Tuning a nanobody against a LytTR family regulator

A leucine on the last helix of the target offers a greasy knob for a binder to gather around. The target is a LytTR family transcriptional regulator from Carboxylicivirga, possibly just one domain of it, and the binder is a nanobody. Every structure and every change in binding described here is computed, not measured.

Target sequence: MKKSTLILECQNQVQRIKCQHIVYLQYQQGAIRIWLNNNTQKQHSKSLRVVEQSLPDNFVKINRNVIINLHYLSAYFKTSQKVVLENGVEFDVSRRNASPLLGKILLLT

Starting nanobody: EVQLVESGGGLVQTGDSLRLSCAASGSTSGISIMAWFRQAPGKQRELVARVRDSGETYYADFAKVRFTISRDTAKQTVYLQMSSLRPEDTAVYYCAVVKGVGMYWGQGTQVTVSS

This is the structural model for those sequences.
Amino acid sequence: MKKSTLILECQNQVQRIKCQHIVYLQYQQGAIRIWLNNNTQKQHSKSLRVVEQSLPDNFVKINRNVIINLHYLSAYFKTSQKVVLENGVEFDVSRRNASPLLGKILLLT
Amino acid sequence: EVQLVESGGGLVQTGDSLRLSCAASGSTSGISIMAWFRQAPGKQRELVARVRDSGETYYADFAKVRFTISRDTAKQTVYLQMSSLRPEDTAVYYCAVVKGVGMYWGQGTQVTVSS
């Protein structure tokens, strides 16, 4: 059974986010920013490691702070080690995440 | 957290068959995909075949007729049955698994097909 919903609880609310709507997640300044396909974002204080456990296999870590959804990958530039997402956002791919990223791109197409 | 051990490689002649095996151990719950890749000298690593936990399979074009992927879910083991081998199939064959956001590789097993 694939996880299809990310559940984030804070003191005052529970957020439910359909994974298919997530373009990428980025950890910055103590919080995870979750960018959605409607150009909005959600923020939560959990660590990236905790959230990783709830994500389905079309997600991949590309550096220590960023996880992308491969469904929204537009291009991966192997020479410059950059990804471009369908919303135009670019990220660097770290050295140790390059092989897993390429493997998943090839595997999941 | 997942360890993969491939076996079954070796030196064979054109037209022979081989069966590769890859056993997953460690934290194996949640493996959604098991796969075989290969890498010939001087070439990029390429997907050969994969099987999902649903049983759905995919094969690269060069493998569709001659190769069969299968999975024993109880043993968390994936197999690649290779038939009608050709010299161009000579490569290191790598087992791979996907678990959540992670992807794990085996050490590889050499397959050499002499003409």
């Amino acid at each position: 059974m694939k996880k299809s919903t990310l559940i984030l609880e804070c003191q005052n609310q529970v957020q439910r986010i359909k994974c298919q709507h997530i373009v990428y997640l980025q950890y910055q300044q103590g919080a995870i920013r979750i960018w959605l396909n409607n150009n909005t974002q959600k923020q939560h204080s959990k660590s990236l490691r905790v959230v990783e456990q709830s994500l389905p296999d079309n997600f991949v870590k590309i550096n220590r702070n960023v996880i992308i959804n491969l469904h929204y990958l537009s291009a991966y530039f192997k020479t410059s080690q950059k990804v471009v997402l369908e919303n135009g956002v670019e990220f660097d791919v770290s050295r140790r995440n390059a092989s897993p990223l390429l493997g998943k791109i090839l595997l999941l197409t | 957290e997942v360890q993969l051990v491939e076996s079954g490689g070796g030196l064979v002649q054109t037209g022979d068959s081989l069966r590769l095996s890859c056993a997953a151990s460690g934290s194996t719950s949640g493996i959604s995909i098991m796969a075989w890749f290969r890498q010939a000298p001087g070439k990029q690593r390429e997907l050969v075949a994969r099987v999902r936990d649903s049983g759905e399979t995919y094969y690269a074009d060069f493998a569709k007729v001659r190769f069969t992927i299968s999975r024993d879910t109880a043993k968390q083991t994936v197999y690649l049955q290779m038939s009608s081998l050709r010299p161009e199939d000579t490569a290191v064959y790598y087992c791979a698994v996907v678990k959540g956001v992670g992807m794990y590789w085996g050490q590889g097993t050499q397959v050499t097909v002499s003409s």

Residues are numbered sequentially along each chain, not by an antibody scheme. That leucine is the target's L107, and at the start the binder's I33, F37, L47, R50 and M103 all touch it. Nearby, the target's loop residue D57 meets the binder's S32 and R52. Every swap is made in the binder, on the best design so far, which is initially the starting nanobody.

1. G100 in CDR3 hydrogen-bonds through its backbone to the target's K104. What happens when G100I gives it a side chain? Predicted affinity is lower. I100 keeps the bond and adds contact with the target's Q53, so the contacts do not explain the loss. Perhaps a residue that branches so near the backbone strains the loop.

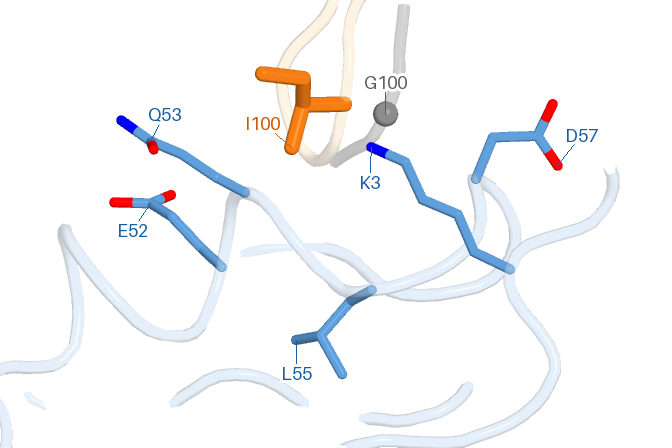
G100I near the target's E52, Q53 and D57, with the old side chain gray, the new one orange and target residues blue. The close-ups each come from a single predicted structure, whose polar contacts are dashed; some don't hold up in repeat predictions, and the text doesn't count them.

2. R50 in CDR2 lies against the target's L107 and hydrogen-bonds to its backbone, while the binder's D53 has no lasting contact. How do R50W and D53P fare together? The variant has lower predicted affinity. W50 keeps both interactions and P53 stays clear of the target. The binder's V101 trades its bond to the target's K104 for one to K61 and gains contact with I67, but neither swap can be singled out.

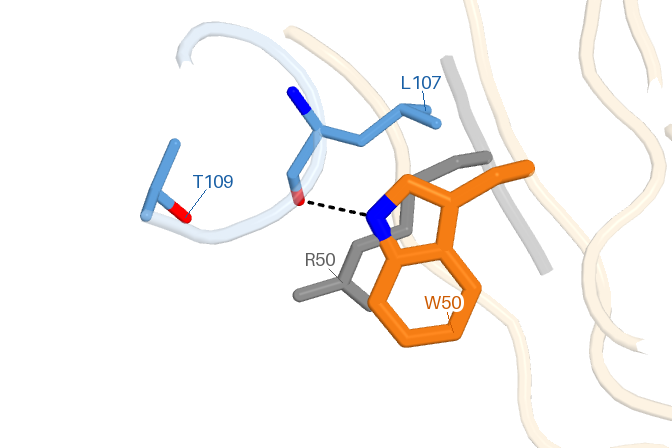
R50W beside the target's L107 and T109.

3. S32 in CDR1 hydrogen-bonds to the target's D57. What comes of pairing S32F with R50A, at the arginine that holds the target's L107? Predicted affinity is far lower, and the binder cannot be placed reliably. Neither new side chain can donate a hydrogen bond, so two polar anchors are probably lost at once.

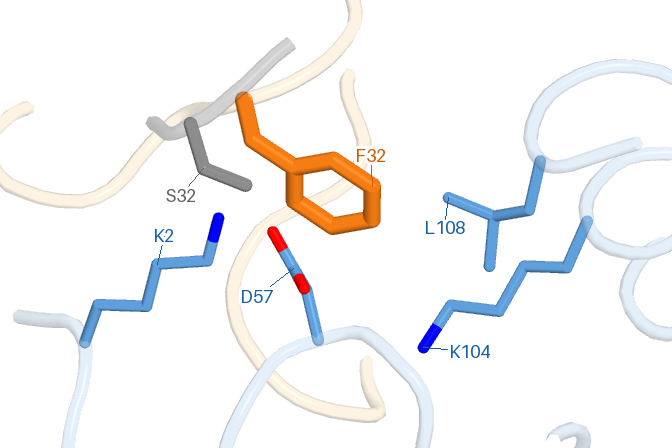
S32F near the target's D57, K104 and L108.

4. S32R puts a positive charge on the partner of the target's D57, and G100D a negative one on the partner of its K104. Do the charges help? Predicted affinity is much lower, with no dependable model of the complex. Arginine may be too long, or aspartate may be repelled by the target's E52 and D57.

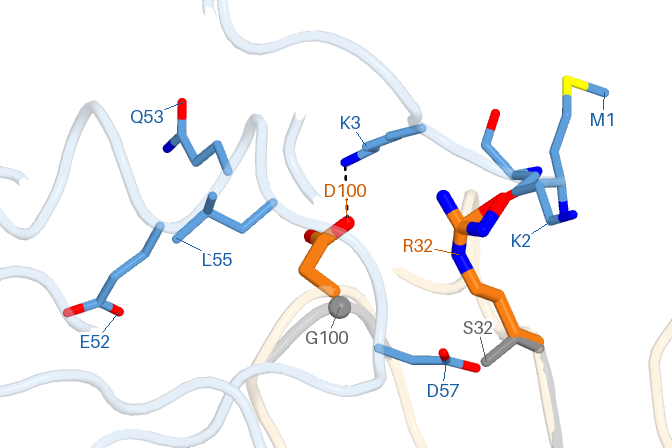
S32R and G100D near the target's E52, Q53 and D57.

5. M103 in CDR3 rests on the target's G103, K104 and L107. How does M103L compare? Predicted affinity is higher, and this variant becomes the best design so far. L103 covers the target's P100, G103 and K104, and the binder's F37 now reaches G103 too, although its L47 lets go of L107 and its V98 of K104. A compact hydrophobic side chain probably nestles well where glycine leaves the helix surface open.

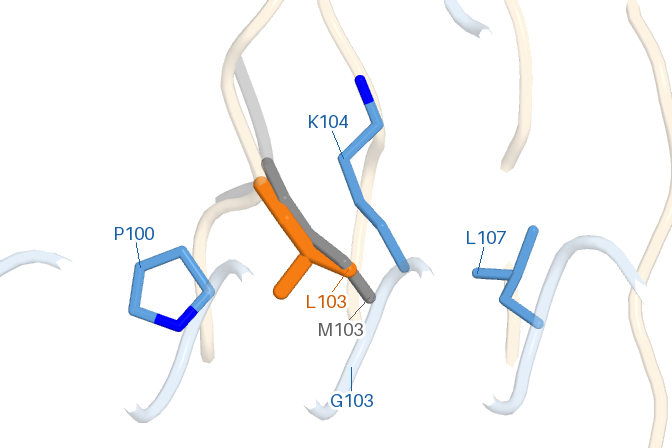
M103L against the target's P100, G103, K104 and L107.

6. The binder's G100 bonds to the target's K104, and its L103 covers the helix from P100 to K104. What do G100Q and L103Q do? They give a much lower predicted affinity and no trustworthy placement. A polar amide may suit the patch under L103 poorly, though either swap could be responsible.

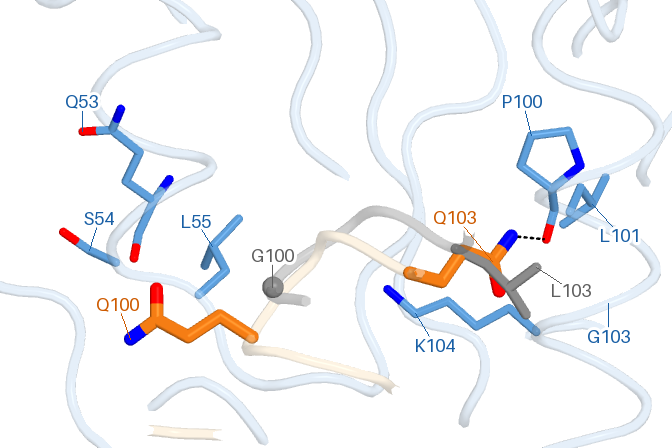
L103Q and G100Q near the target's Q53, P100, G103 and K104.

7. S32 hydrogen-bonds to the target's D57, and R52 in CDR2 forms a salt bridge with it. What follows from S32D with R52P? Predicted affinity is far lower, and the model settles on no clear arrangement. The pair removes a positive partner and sets one acid beside another, which probably repels.

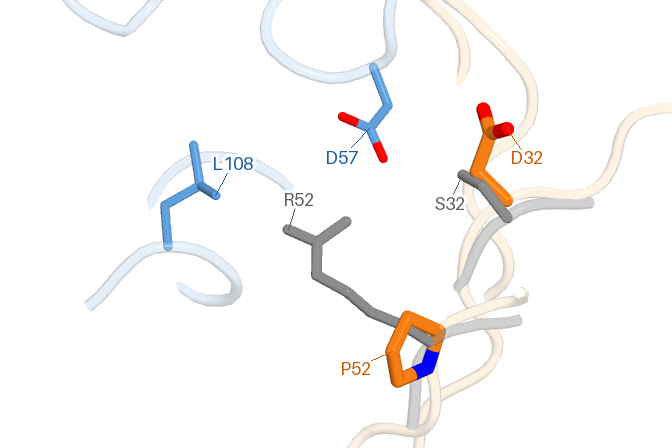
S32D and R52P near the target's D57 and L108.

8. The binder's L103 lies on the target's P100, G103 and K104. Can L103D make use of that lysine? Predicted affinity ends up far lower, without a reliable complex. Burying a carboxylate against proline and glycine probably costs more than the lysine can repay.

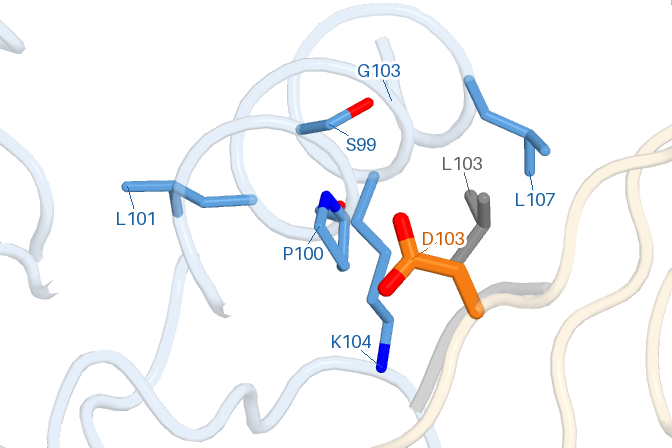
L103D laid onto the earlier design's pose, by the target's P100, G103 and K104.

9. The binder's S32 bonds to the target's D57, and its G100 to K104. What is the effect of S32T with G100L? Predicted affinity is higher, and both swaps join M103L in the best design so far. Both bonds survive, L100 leans on the target's Q53, and the binder's V98 regains K104. Leucine may fit the loop more easily than isoleucine, but the gain could equally come from threonine.

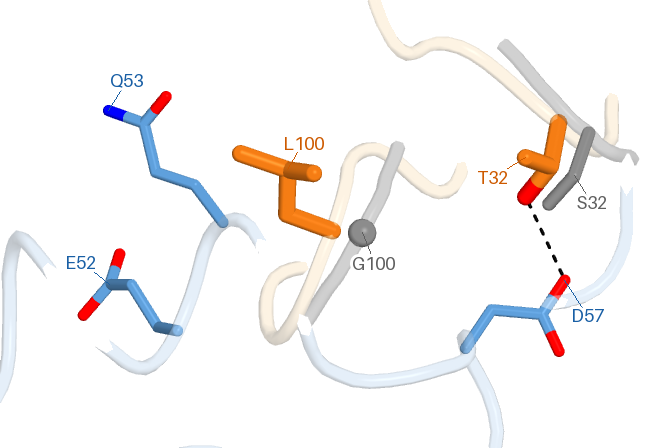
G100L and S32T near the target's E52, Q53 and D57.

10. The binder's R52 pairs with the target's D57, while its Y58 makes no steady contact. How does R52E with Y58W turn out? Predicted affinity is lower. Neither new residue holds on to the target, and the binder's F37 and V98 lose the target's L107, though its L47 regains it. The missing salt bridge is a likely contributor.

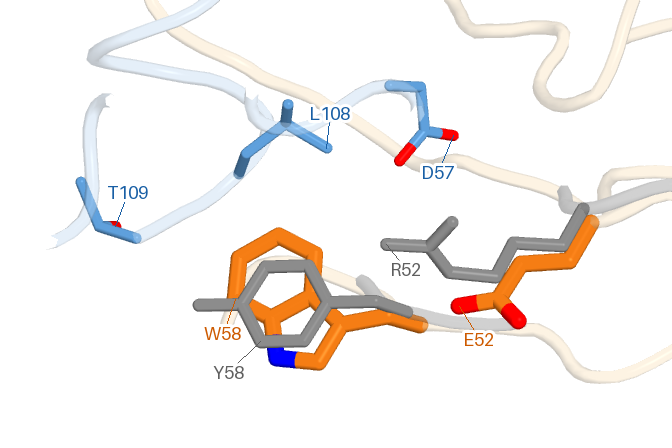
R52E and Y58W near the target's D57, L108 and T109.

11. I33 in CDR1 sits against the target's L107. What does the larger ring of I33Y bring? The result is a much lower predicted affinity. Y33 touches the target's D57, L107 and L108, but the binder's V101 loses its hold on V60 and its backbone bond to K61, bonding to K104 instead. The extra bulk may lever CDR3 out of position.

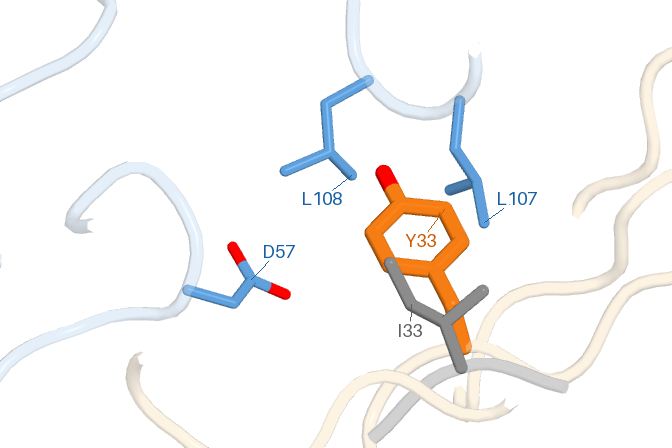
I33Y beside the target's D57, L107 and L108.

12. The binder's R50 both touches the target's L107 and bonds to its backbone. Can R50Y do the same job? Predicted affinity is far lower, and the binding position becomes uncertain. Tyrosine may be unable to aim its donor at that backbone as arginine and tryptophan do.

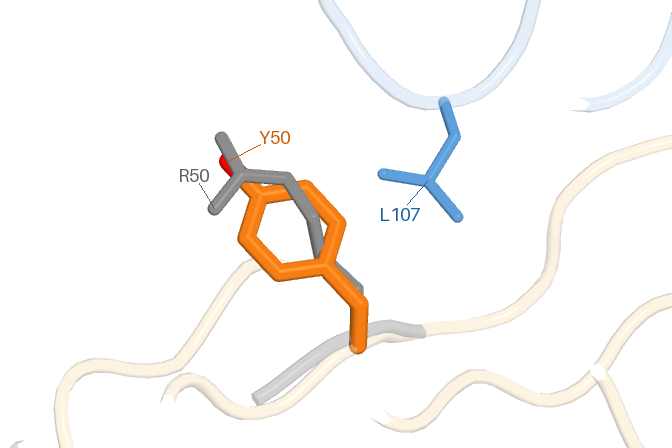
R50Y laid onto the earlier design's pose, beside the target's L107.

13. V98 in CDR3 now contacts the target's K104 and L107. Is there room for V98F? Predicted affinity is much lower, and no convincing complex emerges. The space probably fits a small hydrophobic group but not a ring.

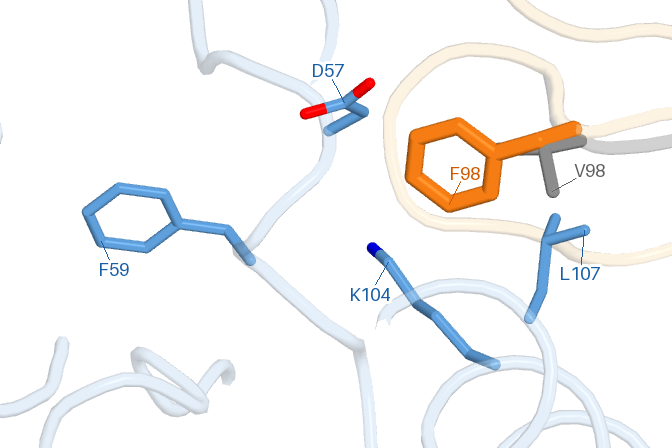
V98F among the target's D57, F59, K104 and L107.

14. V101 in CDR3 now sits among the target's E52, L55, F59, V60 and I67 and bonds backbone to backbone with K61, while the binder's L103 covers P100, G103 and K104. What about V101T with L103Y? The pair has far lower predicted affinity and no dependable placement. Threonine may bury a hydroxyl in a greasy pocket, or tyrosine may crowd the helix.

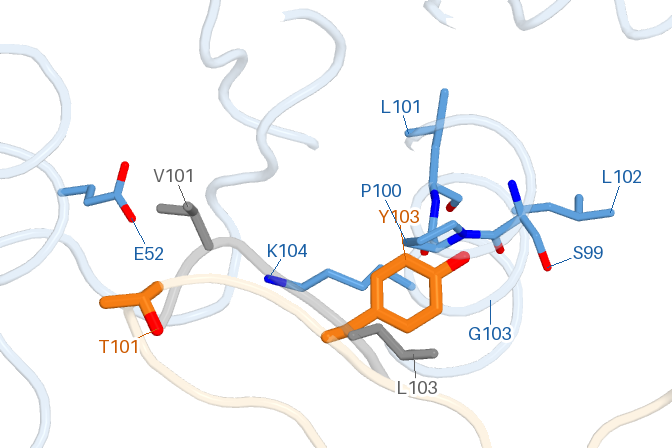
V101T and L103Y laid onto the earlier design's pose, near the target's E52, P100, G103 and K104.

15. The pocket around the binder's V101 has the target's K61 at its edge. How does V101E fare there? Predicted affinity is far lower, and the complex cannot be modelled with confidence. The charge would probably be buried among the target's L55, F59 and I67, close to the like-charged E52.

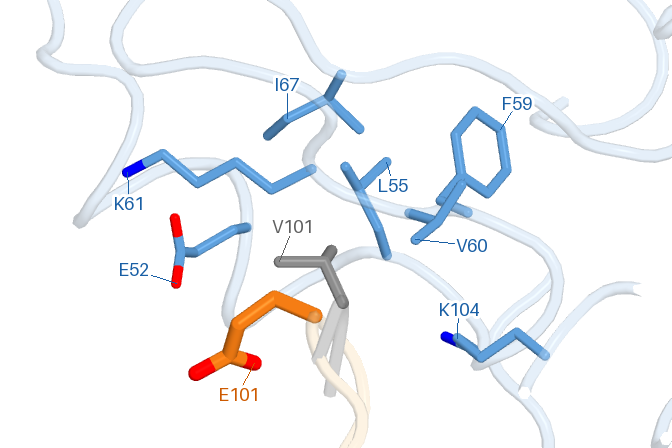
V101E laid onto the earlier design's pose, among the target's E52, L55, F59, K61 and I67.

16. The binder's R52 pairs with the target's D57, and its V101 fills the pocket by F59. What do R52Y and V101L change? Predicted affinity is much lower. Y52 only grazes the target's L108. L101 stays in the pocket but loses V60 and bonds to K104 instead of K61, and the binder's V98 comes off the helix. The lost salt bridge and a shifted loop could each contribute.

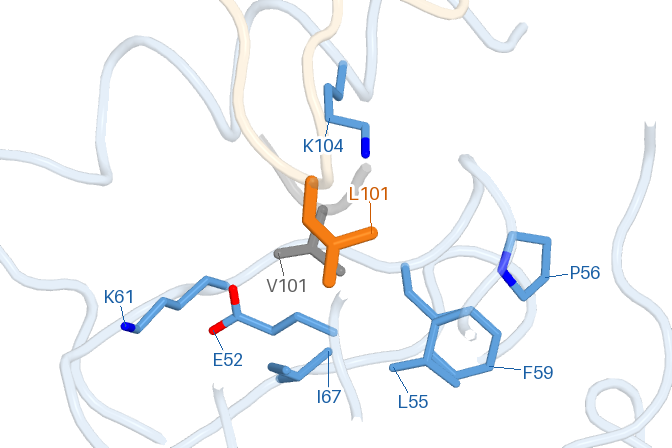
V101L among the target's E52, L55, F59, K61 and I67.

17. What does R52S alone do, at the arginine that pairs with the target's D57? It leaves predicted affinity far lower and the binder's placement unresolved. Serine is short and uncharged, which points to the salt bridge as an anchor. Why the variant with R52E suffers less is unclear.

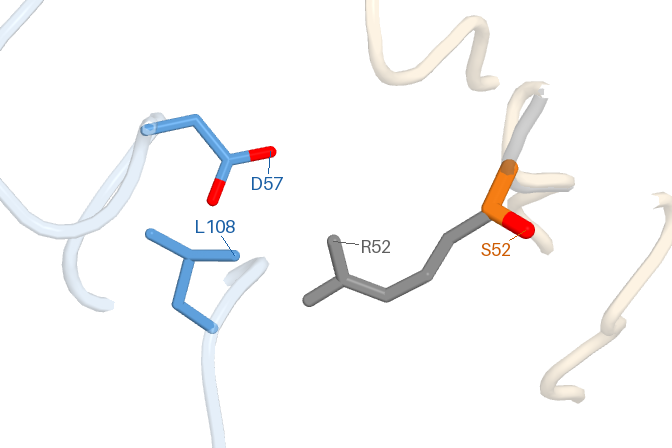
R52S laid onto the earlier design's pose, near the target's D57 and L108.

18. G102 in CDR3 only brushes the target's K104. What happens with G102Y? Predicted affinity is higher, and the swap is kept. Y102 lies against the target's E52 and K61 and hydrogen-bonds to E52. The binder's Q44 also gains a bond to the target's K78, while its V98 loses L107. The ring probably fills unused space, with its hydroxyl suited to this charged rim.

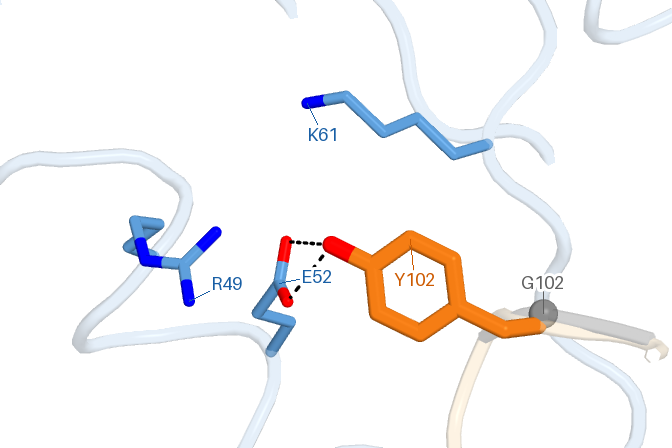
G102Y beside the target's R49, E52 and K61.

The best design overall carries S32T, G100L, G102Y and M103L. Its predicted affinity is far higher than at the start, and its interface is modelled with confidence.

Final nanobody: EVQLVESGGGLVQTGDSLRLSCAASGSTSGITIMAWFRQAPGKQRELVARVRDSGETYYADFAKVRFTISRDTAKQTVYLQMSSLRPEDTAVYYCAVVKLVYLYWGQGTQVTVSS

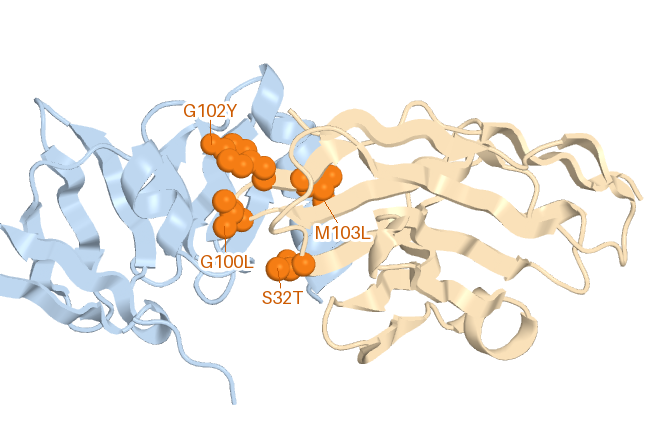
The whole final complex, with the target pale blue, the binder pale orange and the side chains that differ from the start as orange spheres.

For this target, the predictions favor a close hydrophobic fit framed by polar anchors. Along the target's helix from P100 to L107, they favor the binder's I33, F37, V98 and L103, with R50 bonding to the backbone of L107. The target's D57 calls for arginine at binder position 52 and a small hydroxyl side chain at 32. The pocket lined by the target's L55, F59, V60 and I67 suits valine at binder position 101, its backbone paired with K61. Beside it, tyrosine at 102 meets the target's E52, and leucine at 100, tested only together with S32T, meets Q53. The predictions argue against acids at binder positions 101 and 103, against the larger rings tried at 33 and 98, and against giving up either arginine.